Q: A phenylalanine on one strand of the target meets tyrosines from an antibody Fv. The target is an MCpol domain-containing protein from Bacteroidota, possibly just one domain of it.

Its sequence is MKYQFAFFDGDNVGNTLEILLLDNNVRQAQNLSENINRAIIEIKEKLQNKGDIIIAGGDDILVRLKNDDDLVKILEDIRQIFANTTGLTISCGVGKDIQTAIYQLSIAKLYGKNQIKFSK

The starting antibody is VH: QVQLVESGGGVVQPGRSLRLSCAASGFTVGDYEMHWVRQAPGKGLEWVAVIYDQGEYTYYADSVKGRFTISRDNSKNTLYLQMNSLRAEDTAVYYCARLIQEPGSPPDALDIWGQGTMVTVSS VL: DIQMTQSPSTLSASVGDRVTITCRASQSVVNFLAWYQQKPGKAPKLLIYKASTLQSGVPLRFSGSGSGTEFTLTISSLQPDDFATYYCQQYLTFLTFGQGTKVEIK

Backbone model:
Amino acid sequence: MKYQFAFFDGDNVGNTLEILLLDNNVRQAQNLSENINRAIIEIKEKLQNKGDIIIAGGDDILVRLKNDDDLVKILEDIRQIFANTTGLTISCGVGKDIQTAIYQLSIAKLYGKNQIKFSK
Amino acid sequence: QVQLVESGGGVVQPGRSLRLSCAASGFTVGDYEMHWVRQAPGKGLEWVAVIYDQGEYTYYADSVKGRFTISRDNSKNTLYLQMNSLRAEDTAVYYCARLIQEPGSPPDALDIWGQGTMVTVSS
Amino acid sequence: DIQMTQSPSTLSASVGDRVTITCRASQSVVNFLAWYQQKPGKAPKLLIYKASTLQSGVPLRFSGSGSGTEFTLTISSLQPDDFATYYCQQYLTFLTFGQGTKVEIK
């Protein structure tokens, strides 16, 4: 296997924004939204020359990466960037095709978020 | 009832190899992210390696990368650490540990540790 | 890589003292921070996870606080069983331990 697809989705982003807005914390909601945008930009920069970015917007990233010794490091670096910039975590699913990556992402979310799930 | 038991430690000369085993009971080792952590005599804890659940994906501390290999055999419910090209600085107690992951709960810390197995590398 | 720095390295205290140990992360670990207690010849024991949640069976005199980059373990009234080495550890991505804090009898 030469490549893997990795699909990232921010954890609790919608719920956090909703709680902030219900509490009339509009400035905090704006700050969180801006920080998420910054995190995605920083992650896109980290991924330059590392793989093929297919989707990068909102709180989602889909990328095709070489399945080599650096794969796990790249995936965990992305999770570190998102957490450092937003204060929220991001989950990831990995597979040999996009369908498998989506499935594994849903497993990561069901297993409590803040993790990577790999296909066997 | 949940238990990890390390074995395979001993005294070896520099440049030699050793394989550590970590037998799990009360849970399935393949369902969890598993780690090796070591502690040199009189020193602190140092993370060594991870193997992710449901796969062959692994990662290593820089100090052991290229020399150590973490693996597991689900049919034996056992985690392994193959240690090649051993150096004096690899002298430590080696612990295996489980990172808890339950459906519907965020990941917890290392909740289950073995009692460790001692590796001494000396000429 | 996320680096964890503990202070102090060694702490002398008497039974009944309030003890505070700090841990700093080189970048945010949100609340994915654990504290372990280790006694000589024994495996580490989980005390606190998610910065402030006590593991089952841990005495209430232990407490944890903090988020992001700064965290504290507090023992409100030190007992004889609490003389040990304490480690913080982030588990957001990979695992990184602090260097440890040895709590000794004064």

How do the two fit together?

A: Every structure and outcome here is a computational prediction, and none comes from an assay. Numbering is sequential along each chain. That phenylalanine, target F118, joins V72 in a patch covered by heavy-chain Y52 and Y57. The heavy-chain CDR3 reaches target L110 and Y111, while the light chain follows the target helix from K73 to N84. Each design is compared with the parent, the best so far.

Q: What does heavy-chain S105V do?

A: Predicted binding is about the same, so the parent stays. Serine and valine both only graze target Y111 and G112, which suggests that a small hydrophobic group has little to bury there.

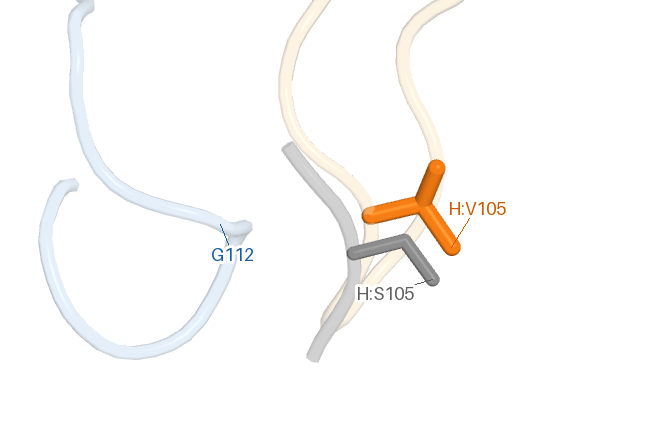
Heavy-chain S105V is shown near target G112, with the old side chain gray, the new one orange and the target blue. Only one of the repeated predictions is pictured each time, with dashes for its possible hydrogen bonds; the description keeps to bonds found in a majority of the models.

Q: And light-chain L92A?

A: The modelled interface deteriorates sharply, and the mutation is dropped. Leucine rests against target A83 and hydrogen-bonds through its backbone to target R79. With alanine, no reliable binding arrangement emerges. Alanine has the same backbone, so some side-chain bulk may help seat this CDR3 loop.

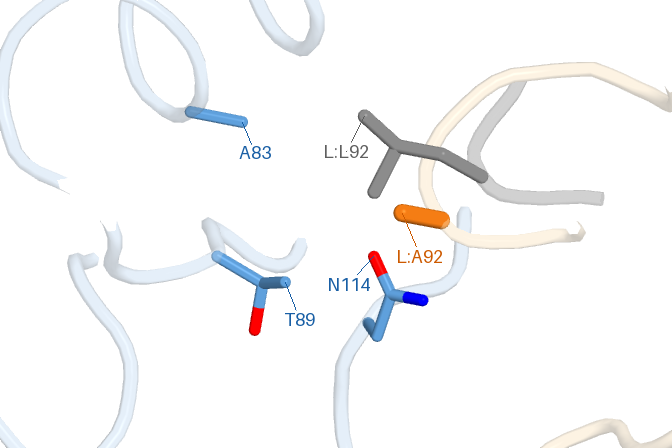
Light-chain L92A is shown with target A83, T89 and N114.

Q: How does light-chain F32T+L92W fare?

A: It is expected to reduce affinity and is not kept. Tryptophan retains the bond to target R79, adds one to Q80, and spreads over A83, T89 and N114. Threonine gives up the phenylalanine's contact with those last two. Farther away, heavy-chain Y52 loses its hydrogen bond to target E76. The larger ring may shift the fit, but either mutation could be responsible.

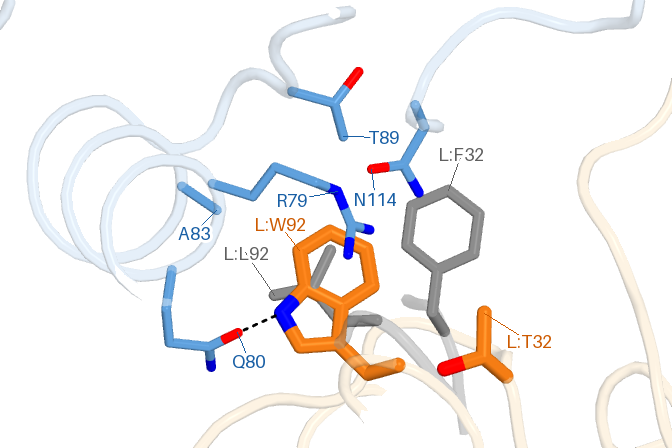
Light-chain F32T+L92W is shown with target R79, Q80, A83, T89 and N114.

Q: What about heavy-chain Y52L?

A: Predicted binding is much weaker, so tyrosine stays. Its ring lies against target V72 and F118 while it hydrogen-bonds to target E76. The leucine design has no dependable placement on the target. Leucine is hydrophobic too, so the position probably needs the flat ring, the hydroxyl or both.

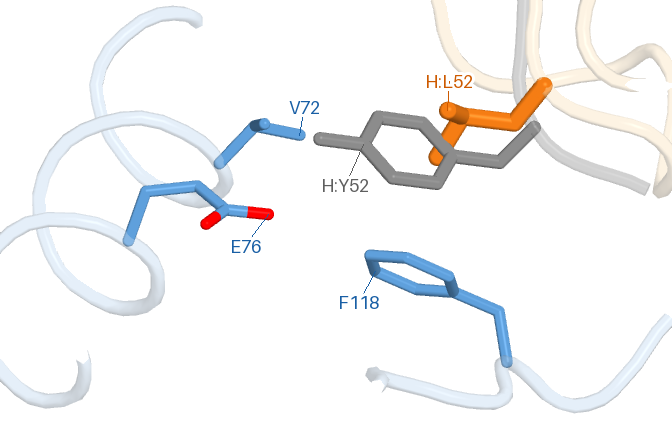
Heavy-chain Y52L is shown with target V72, E76 and F118.

Q: What happens with light-chain Y91K?

A: The modelled interface improves greatly, and this becomes the parent. Tyrosine has no steady contact with the target, and lysine only brushes target N114. Heavy-chain P106 gains contact with target G112, and light-chain Q27 shifts its hydrogen bond from the backbone of target Q80 to the side chain. The salt bridge from light-chain D1 to target K73 disappears. These contacts do not explain so large a gain, though removing the ring may let nearby loops settle.

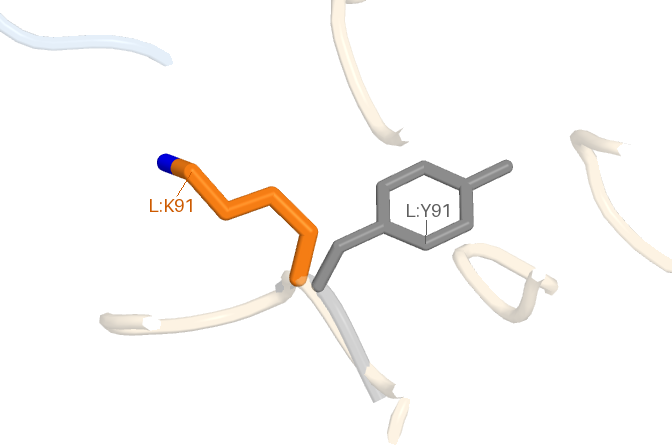
Light-chain Y91K is shown, with no target residue close enough to draw.

Q: On that parent, what does light-chain L92V do?

A: It is expected to enhance affinity and is carried forward. Valine keeps the backbone bond to target R79 but gives up contact with A83. Light-chain V30 now meets target L88, light-chain K91 bonds through its backbone to target N114, and light-chain Q27 regains the backbone of target Q80. A compact, branched side chain may support the loop while letting its neighbors approach.

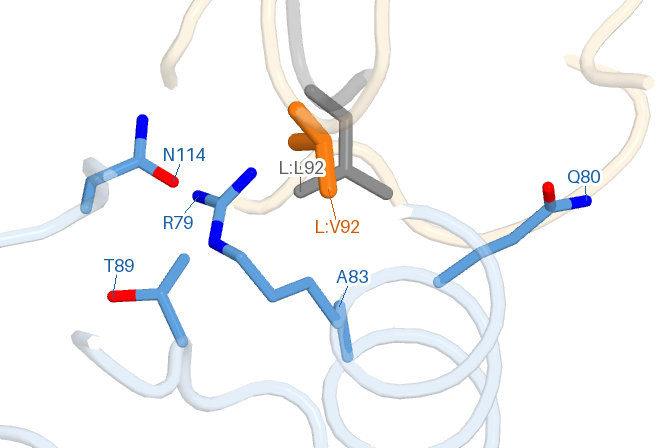
Light-chain L92V is shown with target R79, Q80, A83, T89 and N114.

Q: And heavy-chain D53G + light-chain F94L?

A: The pair is computed to be unfavorable and is set aside. Glycine removes the salt bridge to target K117. Leucine still touches target E76 but misses V72, which phenylalanine also covers. Light-chain Q27 loses its hydrogen bonds to target Q80, and light-chain K91 comes near the like charge of target R79. The cost cannot be divided between the mutations.

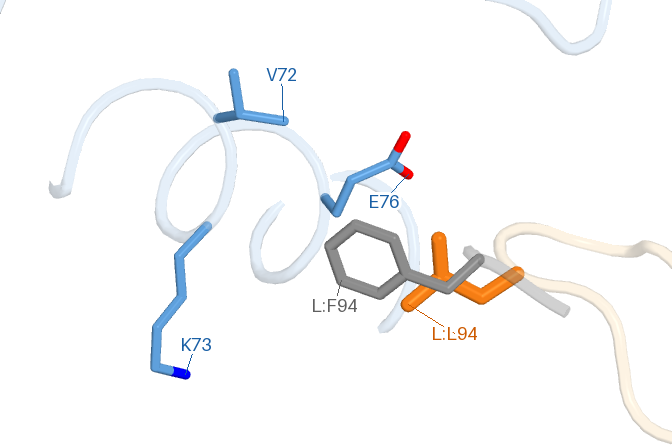
Light-chain F94L is shown with target V72, K73 and E76.

Q: What does light-chain F94A do alone?

A: Predicted binding is weaker, and the parent stands. Alanine makes no lasting contact where the ring covers target V72 and E76. Heavy-chain Y59 picks up target E76, but light-chain I2 and Q27 lose interactions with target Q80. The ring therefore seems to help position the light chain along the helix.

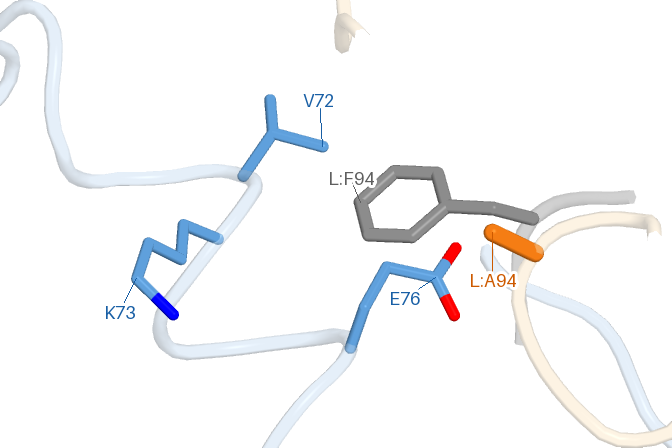
Light-chain F94A is shown with target V72, K73 and E76.

Q: How about heavy-chain P103G + light-chain K91M?

A: The modelled interface deteriorates severely, with no trustworthy arrangement for the complex, so neither is kept. In the parent, the proline lies against target Y111 and the lysine's backbone bonds to target N114. Glycine may loosen the heavy-chain CDR3, and methionine removes a charge while keeping a similar length. Either or both could matter.

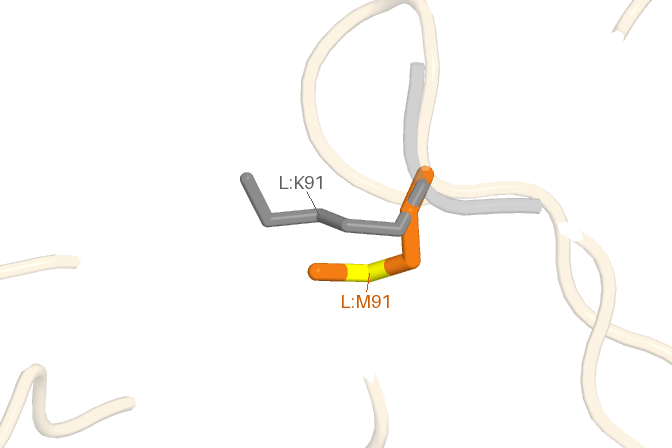
Light-chain K91M is laid onto the earlier design's pose, with no target residue close enough to draw.

Q: What comes of light-chain F94K?

A: It is expected to reduce affinity, so phenylalanine remains. Lysine could in principle pair with target E76, but it settles on neither that residue nor V72. Light-chain Q27 again loses its bonds to target Q80. This spot appears to favor a broad ring over a flexible, charged chain.

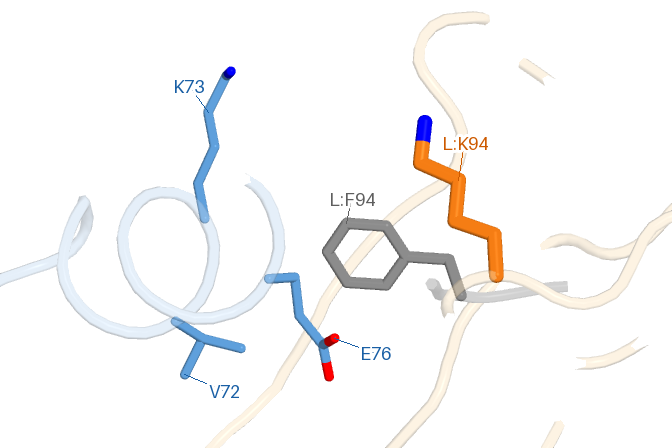
Light-chain F94K is shown with target V72, K73 and E76.

Q: And heavy-chain T58D + light-chain V92A?

A: Predicted binding weakens, and the parent is unchanged. Aspartate, like threonine, only skims target V72. Alanine keeps the backbone bond to target R79, but light-chain V30 leaves target L88 and light-chain I2 leaves target Q80. That fits the idea that alanine is too small here, although the aspartate may contribute.

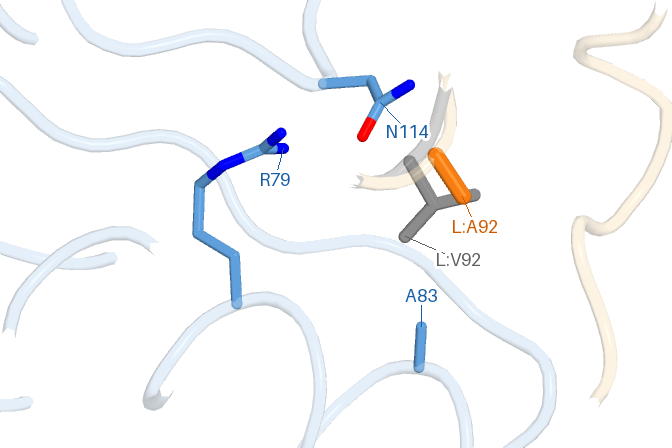
Light-chain V92A is shown with target R79, A83 and N114.

Q: What does heavy-chain G55S change?

A: The modelled interface is about as good as before, and glycine stays. Glycine lightly touches target S119 and K120, whereas serine rests against target F118. The added contact may be too small to matter.

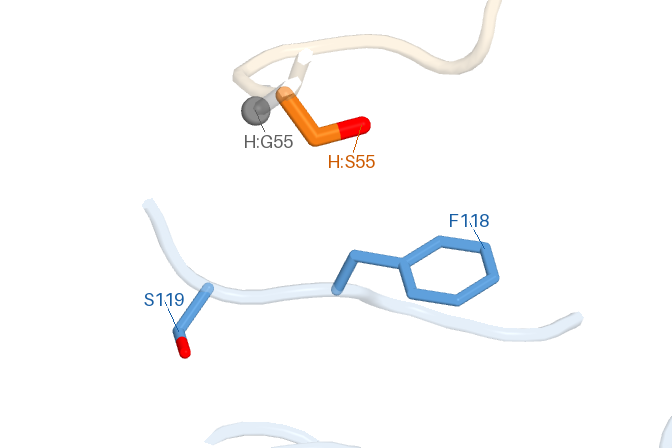
Heavy-chain G55S is shown with target F118 and S119.

Q: What about heavy-chain G30D+S105R?

A: Predicted binding is stronger, making this the new parent. Neither glycine nor aspartate holds a contact with the target, and arginine, like serine, only grazes target Y111 and G112. Direct contacts do not explain the gain. Loop shape or longer-range electrostatics could be involved, and neither mutation can be credited alone.

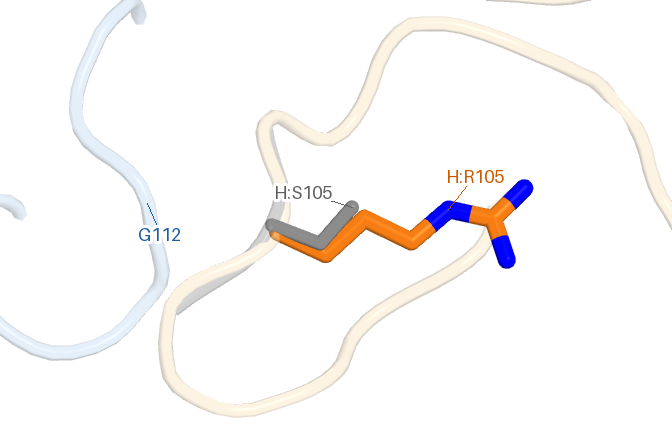
Heavy-chain S105R is shown near target G112.

Q: How does heavy-chain Y59P fare?

A: It is computed to be unfavorable and is dropped. Tyrosine lies across target V72 and K73, while proline holds neither. The loop's other contacts rearrange: heavy-chain Y52 leaves target F118, and heavy-chain D53 loses its salt bridge to target K117. Proline probably disturbs the backbone as well as removing a ring.

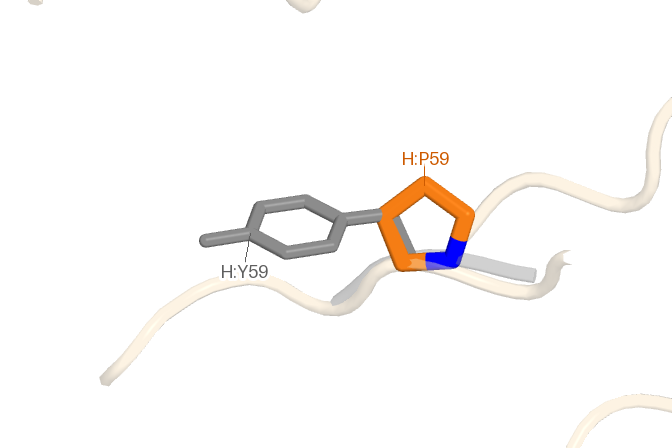
Heavy-chain Y59P is shown with the old binder laid onto the new pose and no target residue close enough to draw.

Q: And heavy-chain Y57M + light-chain F32S?

A: Predicted binding is essentially unchanged, so the parent is retained. Methionine preserves the tyrosine's hydrophobic contact with target L71, V72 and F118, without its hydrogen bonds to Q4 and N67. Serine replaces ring contact at target T89 and N114 with a hydrogen bond to N114. Both rings may be replaceable, though a gain at one position could mask a loss at the other.

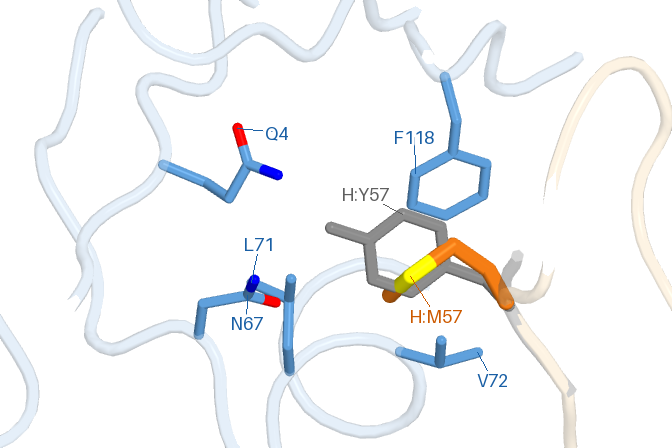
Heavy-chain Y57M is shown with target Q4, N67, L71, V72 and F118.

Q: What does heavy-chain P107T do?

A: The modelled interface deteriorates, and proline stays. Threonine keeps the contact with target Q115 and even adds a hydrogen bond to it, but heavy-chain Q101 loses its bond to target K117. Proline's rigidity may be worth more to this loop than the new polar contact.

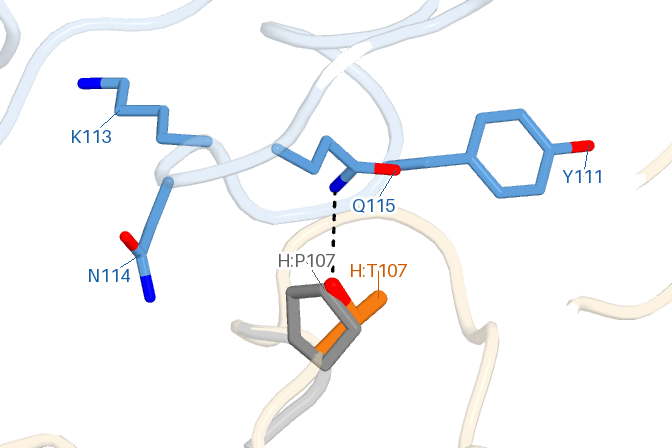
Heavy-chain P107T is shown with target Y111, K113, N114 and Q115.

Q: And light-chain Q27N+F32D?

A: The pair is expected to reduce affinity and is not adopted. The shorter asparagine still touches target N84 but loses the glutamine's hydrogen bonds to Q80. Aspartate trades ring contact at target T89 and N114 for a hydrogen bond to N114. Serine makes that trade in a design with no net loss, which casts suspicion on the shortened glutamine, but the new negative charge could also be at fault.

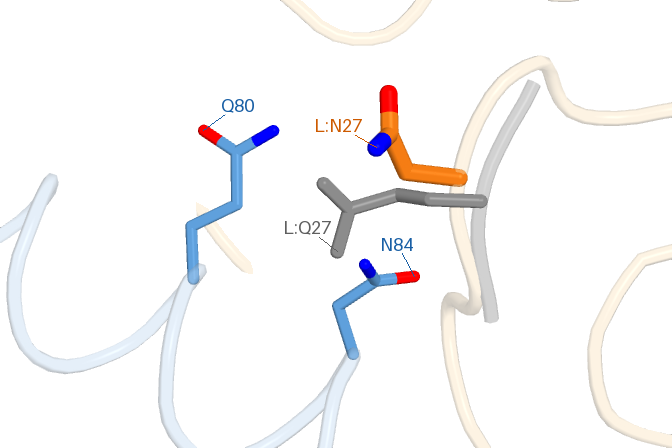
Light-chain Q27N is shown with target Q80 and N84.

Q: Which design is best overall?

A: The one carrying heavy-chain G30D+S105R and light-chain Y91K+L92V. Its predicted binding is much stronger than that of the starting antibody, and its interface is modelled with confidence.

Its sequence is VH: QVQLVESGGGVVQPGRSLRLSCAASGFTVDDYEMHWVRQAPGKGLEWVAVIYDQGEYTYYADSVKGRFTISRDNSKNTLYLQMNSLRAEDTAVYYCARLIQEPGRPPDALDIWGQGTMVTVSS VL: DIQMTQSPSTLSASVGDRVTITCRASQSVVNFLAWYQQKPGKAPKLLIYKASTLQSGVPLRFSGSGSGTEFTLTISSLQPDDFATYYCQQKVTFLTFGQGTKVEIK

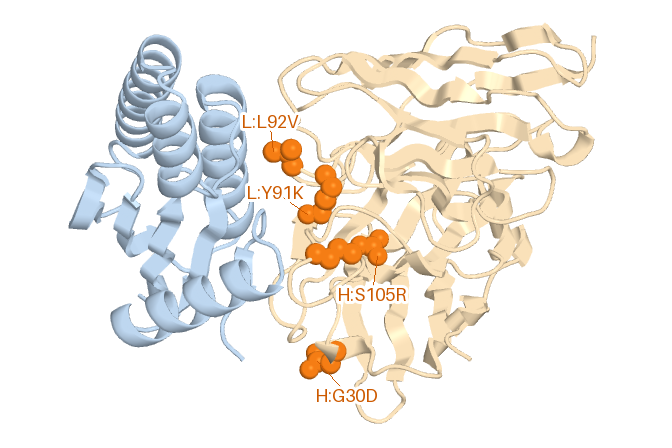
The final complex is shown with the target pale blue, the antibody pale orange and the side chains that differ from the start as orange spheres.

Q: What does this target want from a binder?

A: The predictions favor aromatic cover around target V72: heavy-chain Y52, which also reaches target F118 and E76, together with heavy-chain Y59 and light-chain F94. Heavy-chain 57 may need only a sizeable hydrophobic side chain. In the light-chain CDR3, they favor lysine over tyrosine at 91 and a compact, branched valine at 92. They also favor proline at heavy-chain 107 and, for unclear reasons, heavy-chain D30 with R105.

On the less certain evidence of paired mutations, they favor keeping heavy-chain D53 opposite target K117, heavy-chain P103 against target Y111, and light-chain Q27 long enough to bond to target Q80.

They argue against alanine at light-chain 92, against swapping the rings at heavy-chain 52 or light-chain 94 for non-aromatic side chains, and against proline at heavy-chain 59. An extra contact is not enough in itself, since the favored mutations touch the target only modestly and seem to work through the fit of the surrounding loops.